# Designing a minibinder against YtxJ

How does a small helical protein grip a surface where hydrophobic side chains sit right beside polar ones? At this site on the bacillithiol system redox-active protein YtxJ, from Bacteroidota, an isoleucine and a phenylalanine lie among serines, threonines, histidines and an arginine, many of them in loops. A binder has to cover the oily surface while offering partners to the polar groups it screens from water.

Target sequence: MNWNKLTEENQLEEIKQESYNQPVMILKHSTTCSISATALARLERAWKDEEAKDLKPYYLDLLKLRPISNKIAQEFDVEHESPQVLIIKNGKSVYDASHFDIRFDEIVSQL

Starting binder, 89 residues: SEEEKKEKIKKAIQIVEKIINFLLNILINDKDMSLEKLNYIMKQARELKEKMKKEGLLKGDLEDHFQSLEKLGELLYKVIKEKEKKRNQ

Predicted complex (target, then binder):
């Protein structure tokens, strides 16, 4: 799988607009947290491109980009957690999961 | 001082991460642990969390690490309780 990096606030408006044409995923990841690393490894191991072909995945580095994480919580009205995944459709978060609840099969079910 | 606060936060994250790694190893490798030991570990973690909160330092990455530890503790508690039920059947 190929991550799109979320590194600038103006990308959030782009994500909202993209979400009208395809589901968009945002993953908040903390690179120094073993639980976050475990969740990411589990997600990548289970990932099947053919099941997620319509999904555009974004990756946010929480350690470097906490202001963007705060903006995500505010704009999509989802309480911040770490690690956390959000699925965005039509400019809104339709699904979120965190920690050990982050599962590929659940993400696919939201598409 | 700001430097003293940064050092306290760094040390607290290191402690929480060590606890996370210890409990993750137990969970992932299905090792035995008593509820008494888990409760003791989580009590120590809560005491550190309250100390950092009282000092105004419970925020950002440190707060995230505690949240993750608490979720791991909840999951491990359920796993141990289920094992105890099976032994009593």
């Amino acid at each position: 799988m190929n991550w799109n990096k979320l590194t600038e606030e103006n990308q959030l408006e782009e994500i909202k607009q993209e979400s009208y044409n395809q589901p968009v995923m945002i993953l908040k990841h903390s690179t120094t947290c073993s639980i976050s690393a475990t969740a990411l490894a589990r997600l990548e191991r289970a990932w099947k491109d053919e099941e997620a072909k319509d999904l555009k995945p974004y990756y946010l580095d929480l350690l470097k980009l906490r202001p963007i994480s705060n903006k995500i919580a505010q704009e999509f009205d989802v309480e911040h957690e770490s690690p956390q995944v959000l699925i965005i459709k039509n400019g809104k978060s339709v699904y979120d999961a965190s920690h050990f609840d982050i599962r590929f099969d659940e993400i696919v079910s939201q598409l | 001082s700001e430097e003293e606060k940064k050092e306290k936060i760094k040390k607290a994250i290191q402690i929480v991460e060590k606890i996370i790694n210890f409990l993750l190893n137990i969970l992932i490798n299905d090792k035995d642990m008593s509820l008494e030991k888990l409760n003791y570990i989580m009590k120590q973690a809560r005491e550190l969390k309250e100390k950092m909160k009282k000092e105004g330092l419970l925020k950002g990455d440190l707060e995230d690490h505690f949240q993750s530890l608490e979720k791991l503790g909840e999951l491990l508690y359920k796993v141990i309780k289920e094992k105890e039920k099976k032994r009593n059947q």

In the starting design, the binder's first helix meets target Ser34, Ile35 and Phe100, while its third helix runs from target Leu63 and Arg66 past Ile35 to His99 and Phe100. Every structure and binding outcome here comes from computation, and none has been measured.

## E17Q and D64S

Is the E17Q, D64S variant an improvement over the starting design? No, it is predicted to be a large step backward.

Binder Glu17, on the first helix, hydrogen-bonds to the backbone and side chain of target Ser34. Binder Asp64, on the third, forms a salt bridge with target Arg66, hydrogen-bonds to His80 and rests against Ser82. With both carboxylates gone, the binder has no reliable placement. Either mutation could be responsible.

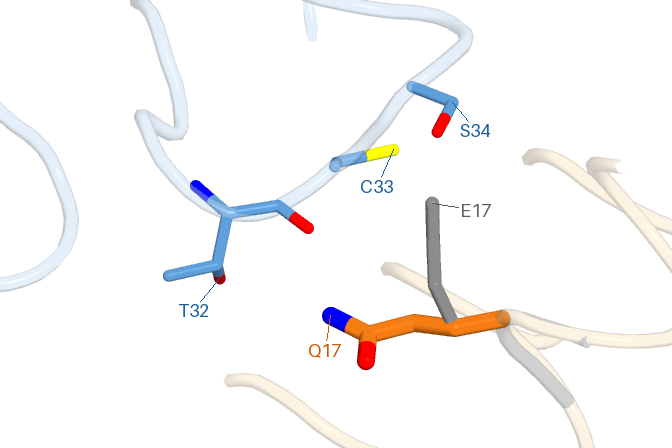
E17Q overlaid on the earlier pose, with the old side chain gray, the new one orange, and target Thr32, Cys33 and Ser34 blue. These views use one predicted model apiece and draw its polar contacts as dashes; the text counts only contacts that most of the models share.

## E17S

What is the verdict on E17S alone? Strongly detrimental, according to the prediction.

Serine can form hydrogen bonds, but it is uncharged and much shorter than glutamate. It probably cannot reach from the binder's first helix to target Ser34 as Glu17 does, and the modelled complex becomes uncertain.

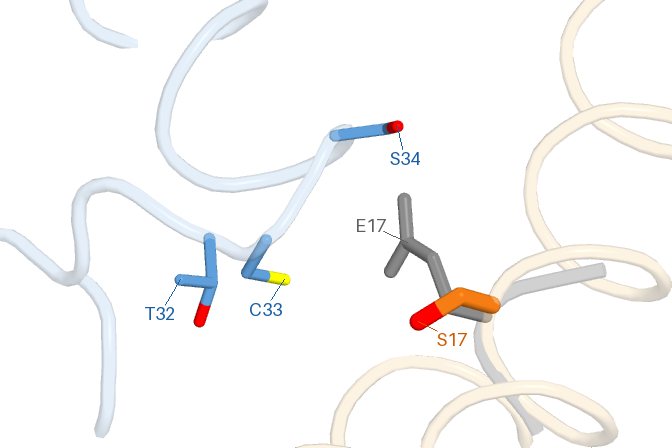
E17S beside target Thr32, Cys33 and Ser34.

## S68E

Will the target be bound less tightly after S68E? Yes, predicted binding is far weaker.

Binder Ser68, on the third helix, lies against target Ile35 and hydrogen-bonds to His99 and the backbone of Ser82. The glutamate variant yields no trustworthy arrangement, plausibly because a longer, charged side chain does not fit where the helix comes so close to the target.

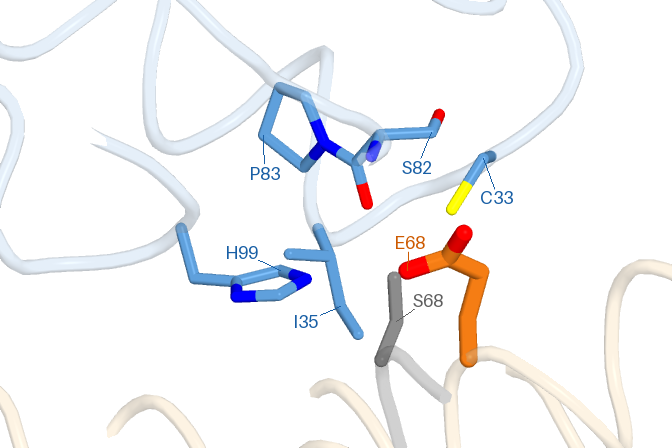
S68E among target Cys33, Ile35, Ser82, Pro83 and His99.

## Q67E

Would ordering Q67E give me a better binder than I have now? No, it is expected to give a much worse one.

Binder Gln67, on the third helix, only grazes target His99, yet swapping its amide for a carboxylate leaves the docking in doubt. So faint a contact does not explain the decline. Repulsion from nearby target Glu81 is one possibility.

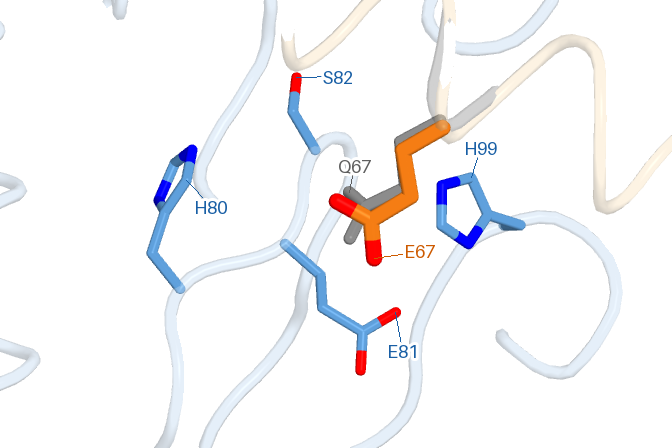
Q67E overlaid on the earlier pose, with target His80, Glu81, Ser82 and His99.

## D61L

If we introduce D61L, should we expect the binder to improve? No, expect a decline.

Binder Asp61, at the start of the third helix, touches target Leu63 and pairs with the charge of Arg66. Leucine could in principle suit target Leu63, but no dependable complex emerges. This end of the helix may prefer a polar, acidic residue near the arginine.

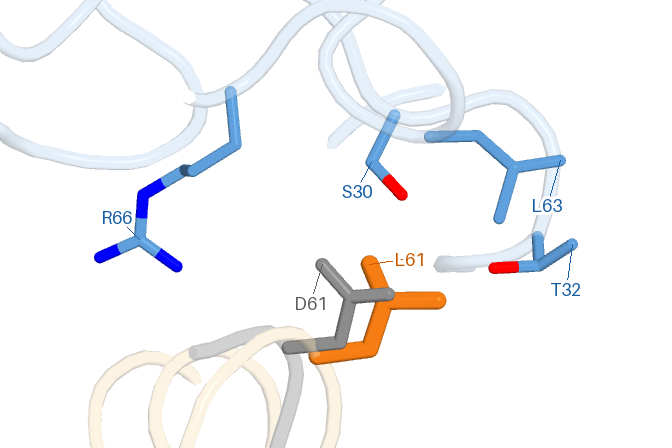
D61L with target Ser30, Thr32, Leu63 and Arg66.

## E17L

Does E17L improve on the best design so far, still the starting sequence? No, it is a large step backward in predicted binding.

Leucine keeps much of the bulk of binder Glu17, but its side chain cannot hydrogen-bond to target Ser34, and the binder's position becomes unclear. Together with E17S, this suggests that the position needs both reach and a hydrogen-bond acceptor.

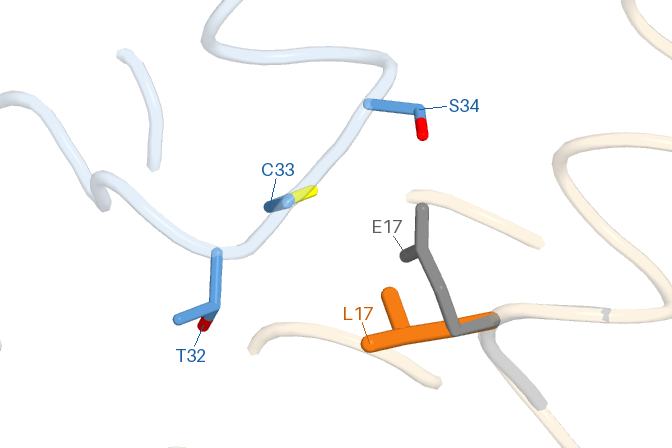
E17L overlaid on the earlier pose, with target Thr32, Cys33 and Ser34.

## E17L and S68E

What is the verdict on combining E17L with S68E? The computed effect is strongly detrimental.

The pair removes the binder carboxylate that holds target Ser34 and puts a long acidic side chain where binder Ser68 meets target Ile35, Ser82 and His99. No convincing binding mode results. Each mutation is harmful alone, and neither rescues the other.

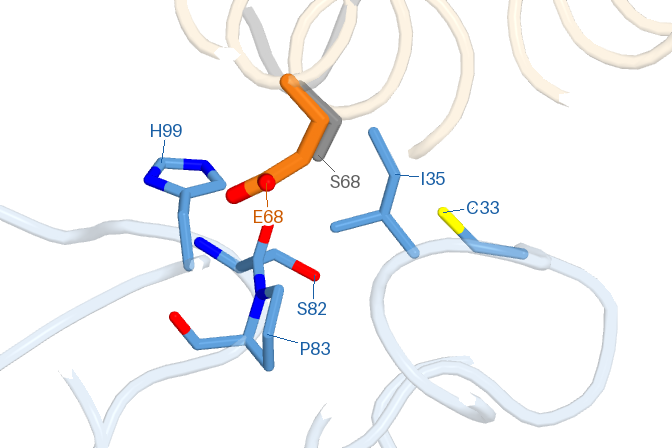
S68E from the double mutant, overlaid on the earlier pose with target Cys33, Ile35, Ser82, Pro83 and His99.

## E17H and H65Y

Will the target be held less tightly after E17H and H65Y? Yes, far less tightly in the prediction.

Histidine lacks the negative charge that binder Glu17 presents to target Ser34. On the third helix, tyrosine brings a larger ring where binder His65 leans on target Cys33. The complex is too uncertain to reveal new contacts. Losing Glu17 could be enough to explain the result, so the tyrosine cannot be judged separately.

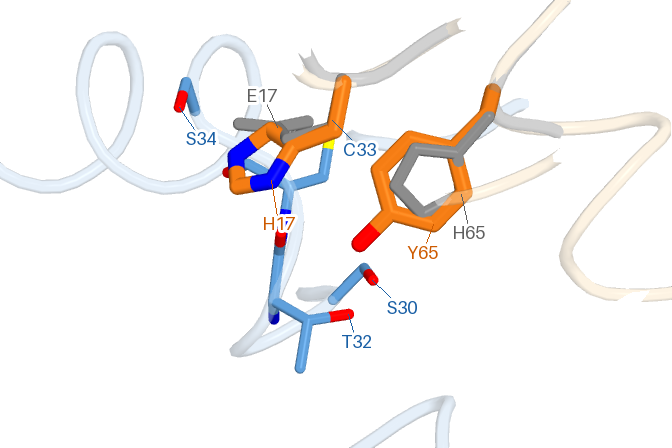
E17H and H65Y overlaid on the earlier pose, with target Ser30, Thr32, Cys33 and Ser34.

## L24K and L75F

Would ordering L24K with L75F give me a better binder? No, the prediction is for a worse one.

Binder Leu24, on the first helix, nestles against target Ser34, Ile35 and Phe100, and binder Leu75 meets Phe100 from the third helix. The variant has no well-defined placement. Burying lysine's charge against this hydrophobic patch is probably costly, although the bulkier phenylalanine may also contribute.

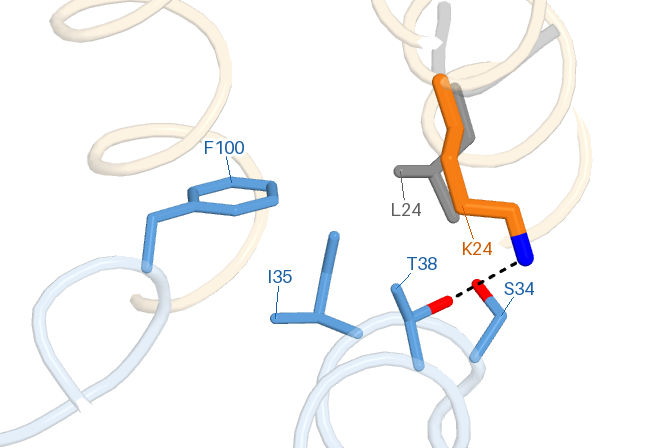
L24K with target Ser34, Ile35, Thr38 and Phe100.

## S68A

If we introduce S68A, should we expect the binder to improve? Yes, a large improvement is expected.

Binder Ala68 keeps the contact with target Ile35 and gives up serine's hydrogen bonds to His99 and the Ser82 backbone. A buried hydroxyl has to shed its water, and those bonds may not repay the cost. Alanine also favors a helix more than serine does. This becomes the best design so far, and S68A is carried forward.

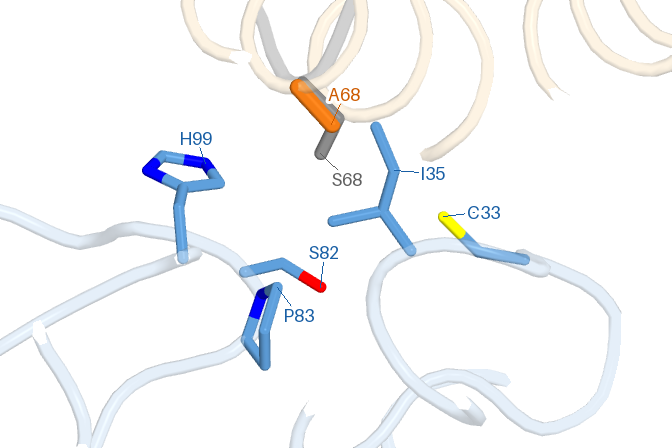
S68A among target Cys33, Ile35, Ser82, Pro83 and His99.

## E17L and L24A

Is adding E17L and L24A an improvement over the S68A design? No, it is modelled as a large step backward.

In the S68A design, binder Glu17 lies against target Cys33 and Ser34 while keeping its hydrogen bonds to Ser34. Leucine cannot supply those bonds, and alanine has much less surface than binder Leu24 to offer target Ile35 and Phe100. The docking becomes unreliable, and the cost of L24A by itself is unknown.

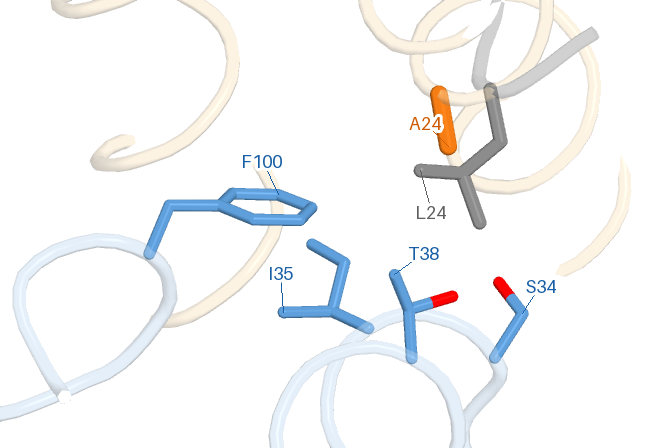
L24A with target Ser34, Ile35, Thr38 and Phe100.

## K71L

And the verdict on K71L? Strongly detrimental to predicted binding.

Binder Lys71, on the third helix, lies along target His99, and so does the leucine that replaces it. The contacts therefore do not explain the loss. Lysine's charge or flexibility may matter here.

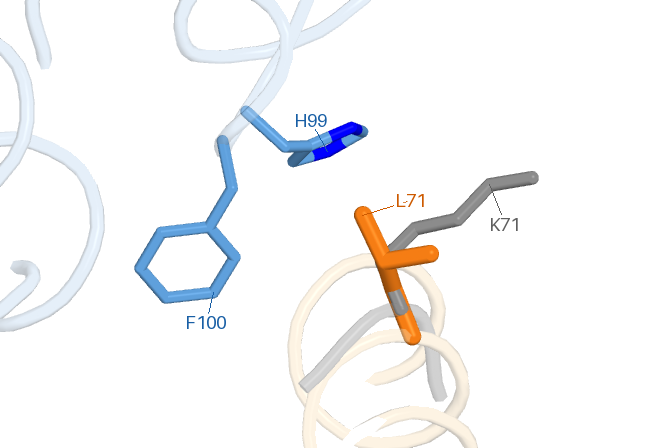
K71L beside target His99 and Phe100.

## L24F

Will L24F loosen the binder's hold on the target? Yes, the computed hold is much weaker.

Phenylalanine keeps binder position 24 hydrophobic, yet leucine's fit against target Ser34, Ile35 and Phe100 gives way to an uncertain complex. Shape seems to matter as well as oiliness, and a broad, rigid ring may be too much for the space.

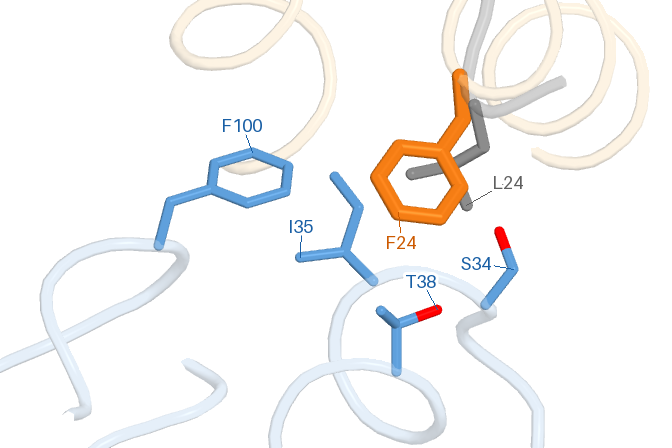
L24F with target Ser34, Ile35, Thr38 and Phe100.

## N21H and L75G

Would I get a better binder by ordering N21H with L75G? No, a far worse one is predicted.

Binder Asn21, on the first helix, hydrogen-bonds to target Ser34, whereas histidine only brushes it. Binder Leu75 covers part of target Phe100, whereas glycine makes no lasting contact and may also loosen the third helix. The two effects cannot be separated here.

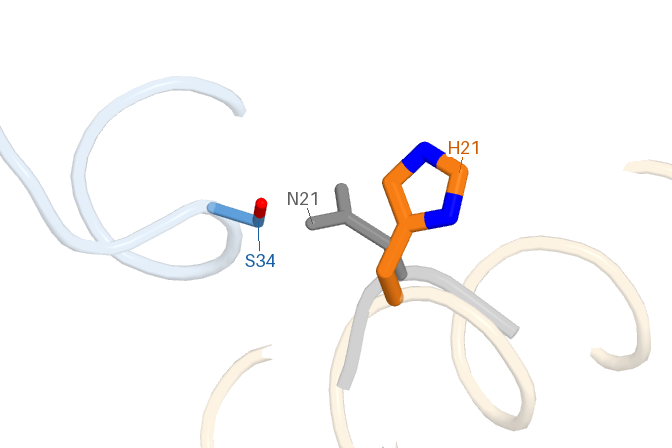
N21H beside target Ser34.

## L75F

If we introduce L75F by itself, should we expect an improvement? No, expect a decline from the S68A design.

Although it is larger, binder Phe75 does not maintain leucine's contact with target Phe100 or settle against anything else on the target. Aromatic rings need suitable geometry to pack together, and leucine's branched side chain appears to fit better from this point on the helix.

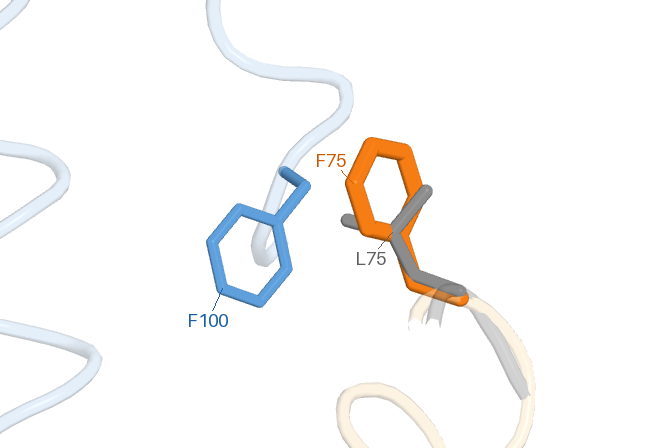
L75F beside target Phe100.

## G60D and H65R

Is the G60D, H65R variant an improvement over the best design so far? Yes, it is predicted to be a large improvement.

Binder Gly60, in the loop before the third helix, scarcely reaches target Arg66. Aspartate lies against that arginine and forms a salt bridge with it, while binder Asp61 loses its own bridge. Binder Arg65 keeps histidine's contact with target Cys33 and adds hydrogen bonds to the backbone and side chain of Thr32, a task suited to its long reach and donor-rich tip. Either mutation or both may supply the gain, and both are carried forward with S68A.

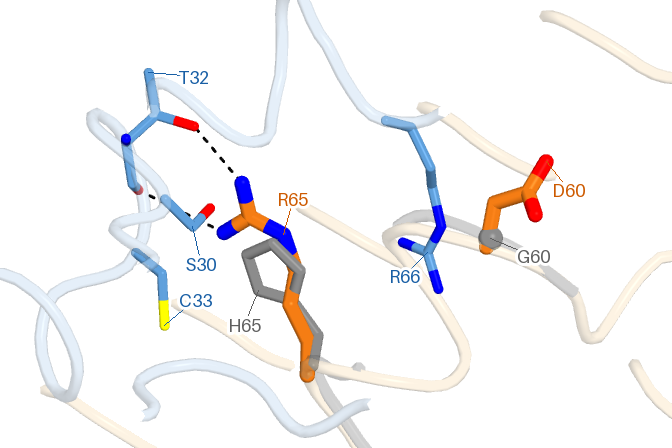
G60D and H65R with target Ser30, Thr32, Cys33 and Arg66.

## A68Y

What is the verdict on A68Y in this new background? It is computed to be strongly detrimental.

Binder Ala68 meets target Ile35 with just a methyl group, and with tyrosine there the binder cannot be placed with confidence. Crowding is the likely cause, since glutamate and tyrosine both fare badly despite their different chemistry, while serine and alanine fit.

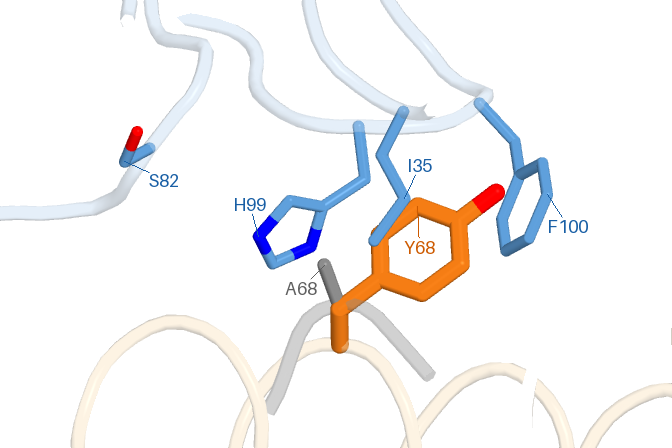
A68Y among target Ile35, Ser82, His99 and Phe100.

## R65K

Will the target be bound less tightly after R65K? Yes, less tightly, as modelled.

Binder Lys65 keeps the positive charge and the hydrogen bond to the backbone of target Thr32. It loses arginine's bond to the Thr32 side chain and its contact with Cys33. The salt bridge to target Arg66 also shifts from binder Asp60 back to Asp61. Charge alone seems insufficient, and arginine's flat guanidinium group probably engages this loop more fully.

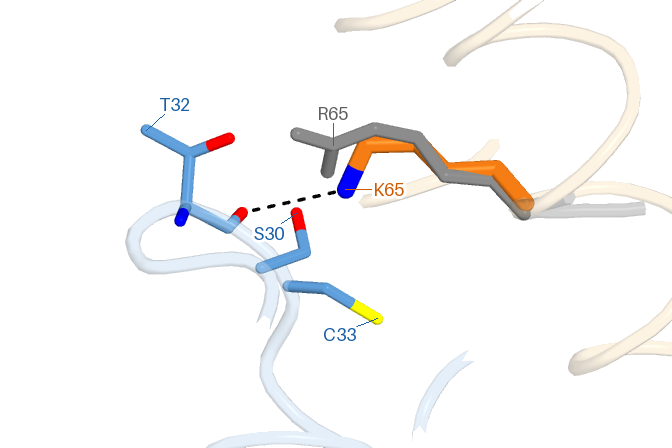
R65K with target Ser30, Thr32 and Cys33.

## The design with G60D, H65R and S68A

Which design is best overall? It is the one carrying G60D, H65R and S68A, which is predicted to bind far better than the starting design and has a confidently modelled interface.

Final sequence: SEEEKKEKIKKAIQIVEKIINFLLNILINDKDMSLEKLNYIMKQARELKEKMKKEGLLKDDLEDRFQALEKLGELLYKVIKEKEKKRNQ

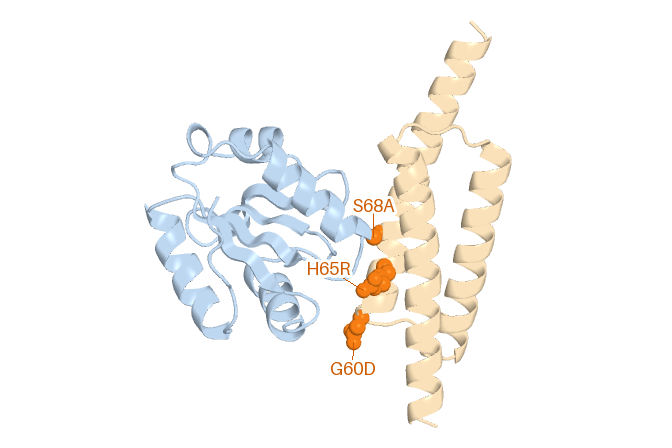
The whole final complex, with the target pale blue, the binder pale orange, and the side chains from G60D, H65R and S68A as orange spheres.

So what does this target want from a binder? The predictions favor a closely fitted hydrophobic center, with binder Ile20, Leu24, Ala68, Leu72 and Leu75 covering target Ile35 and Phe100. Position 68 does best small and nonpolar, and leucine is preferred to phenylalanine at 24 and 75. The case for Ile20 and Leu72 rests on their modelled contacts alone.

Around that center, the predictions favor specific polar partners. Binder Glu17 and Asn21 hold target Ser34, binder Arg65 engages target Thr32 and Cys33, and binder Asp60 and Asp64 pair with target Arg66. Among these, the contributions of Asn21, Asp60 and Asp64 are never isolated. It also appears best to keep binder Asp61 beside target Leu63, and binder Gln67 and Lys71 beside target His99.

The computed results argue against replacing the binder's Glu17, enlarging position 68, putting an acid at 67, or swapping the charged residues at 61 and 71 for leucine.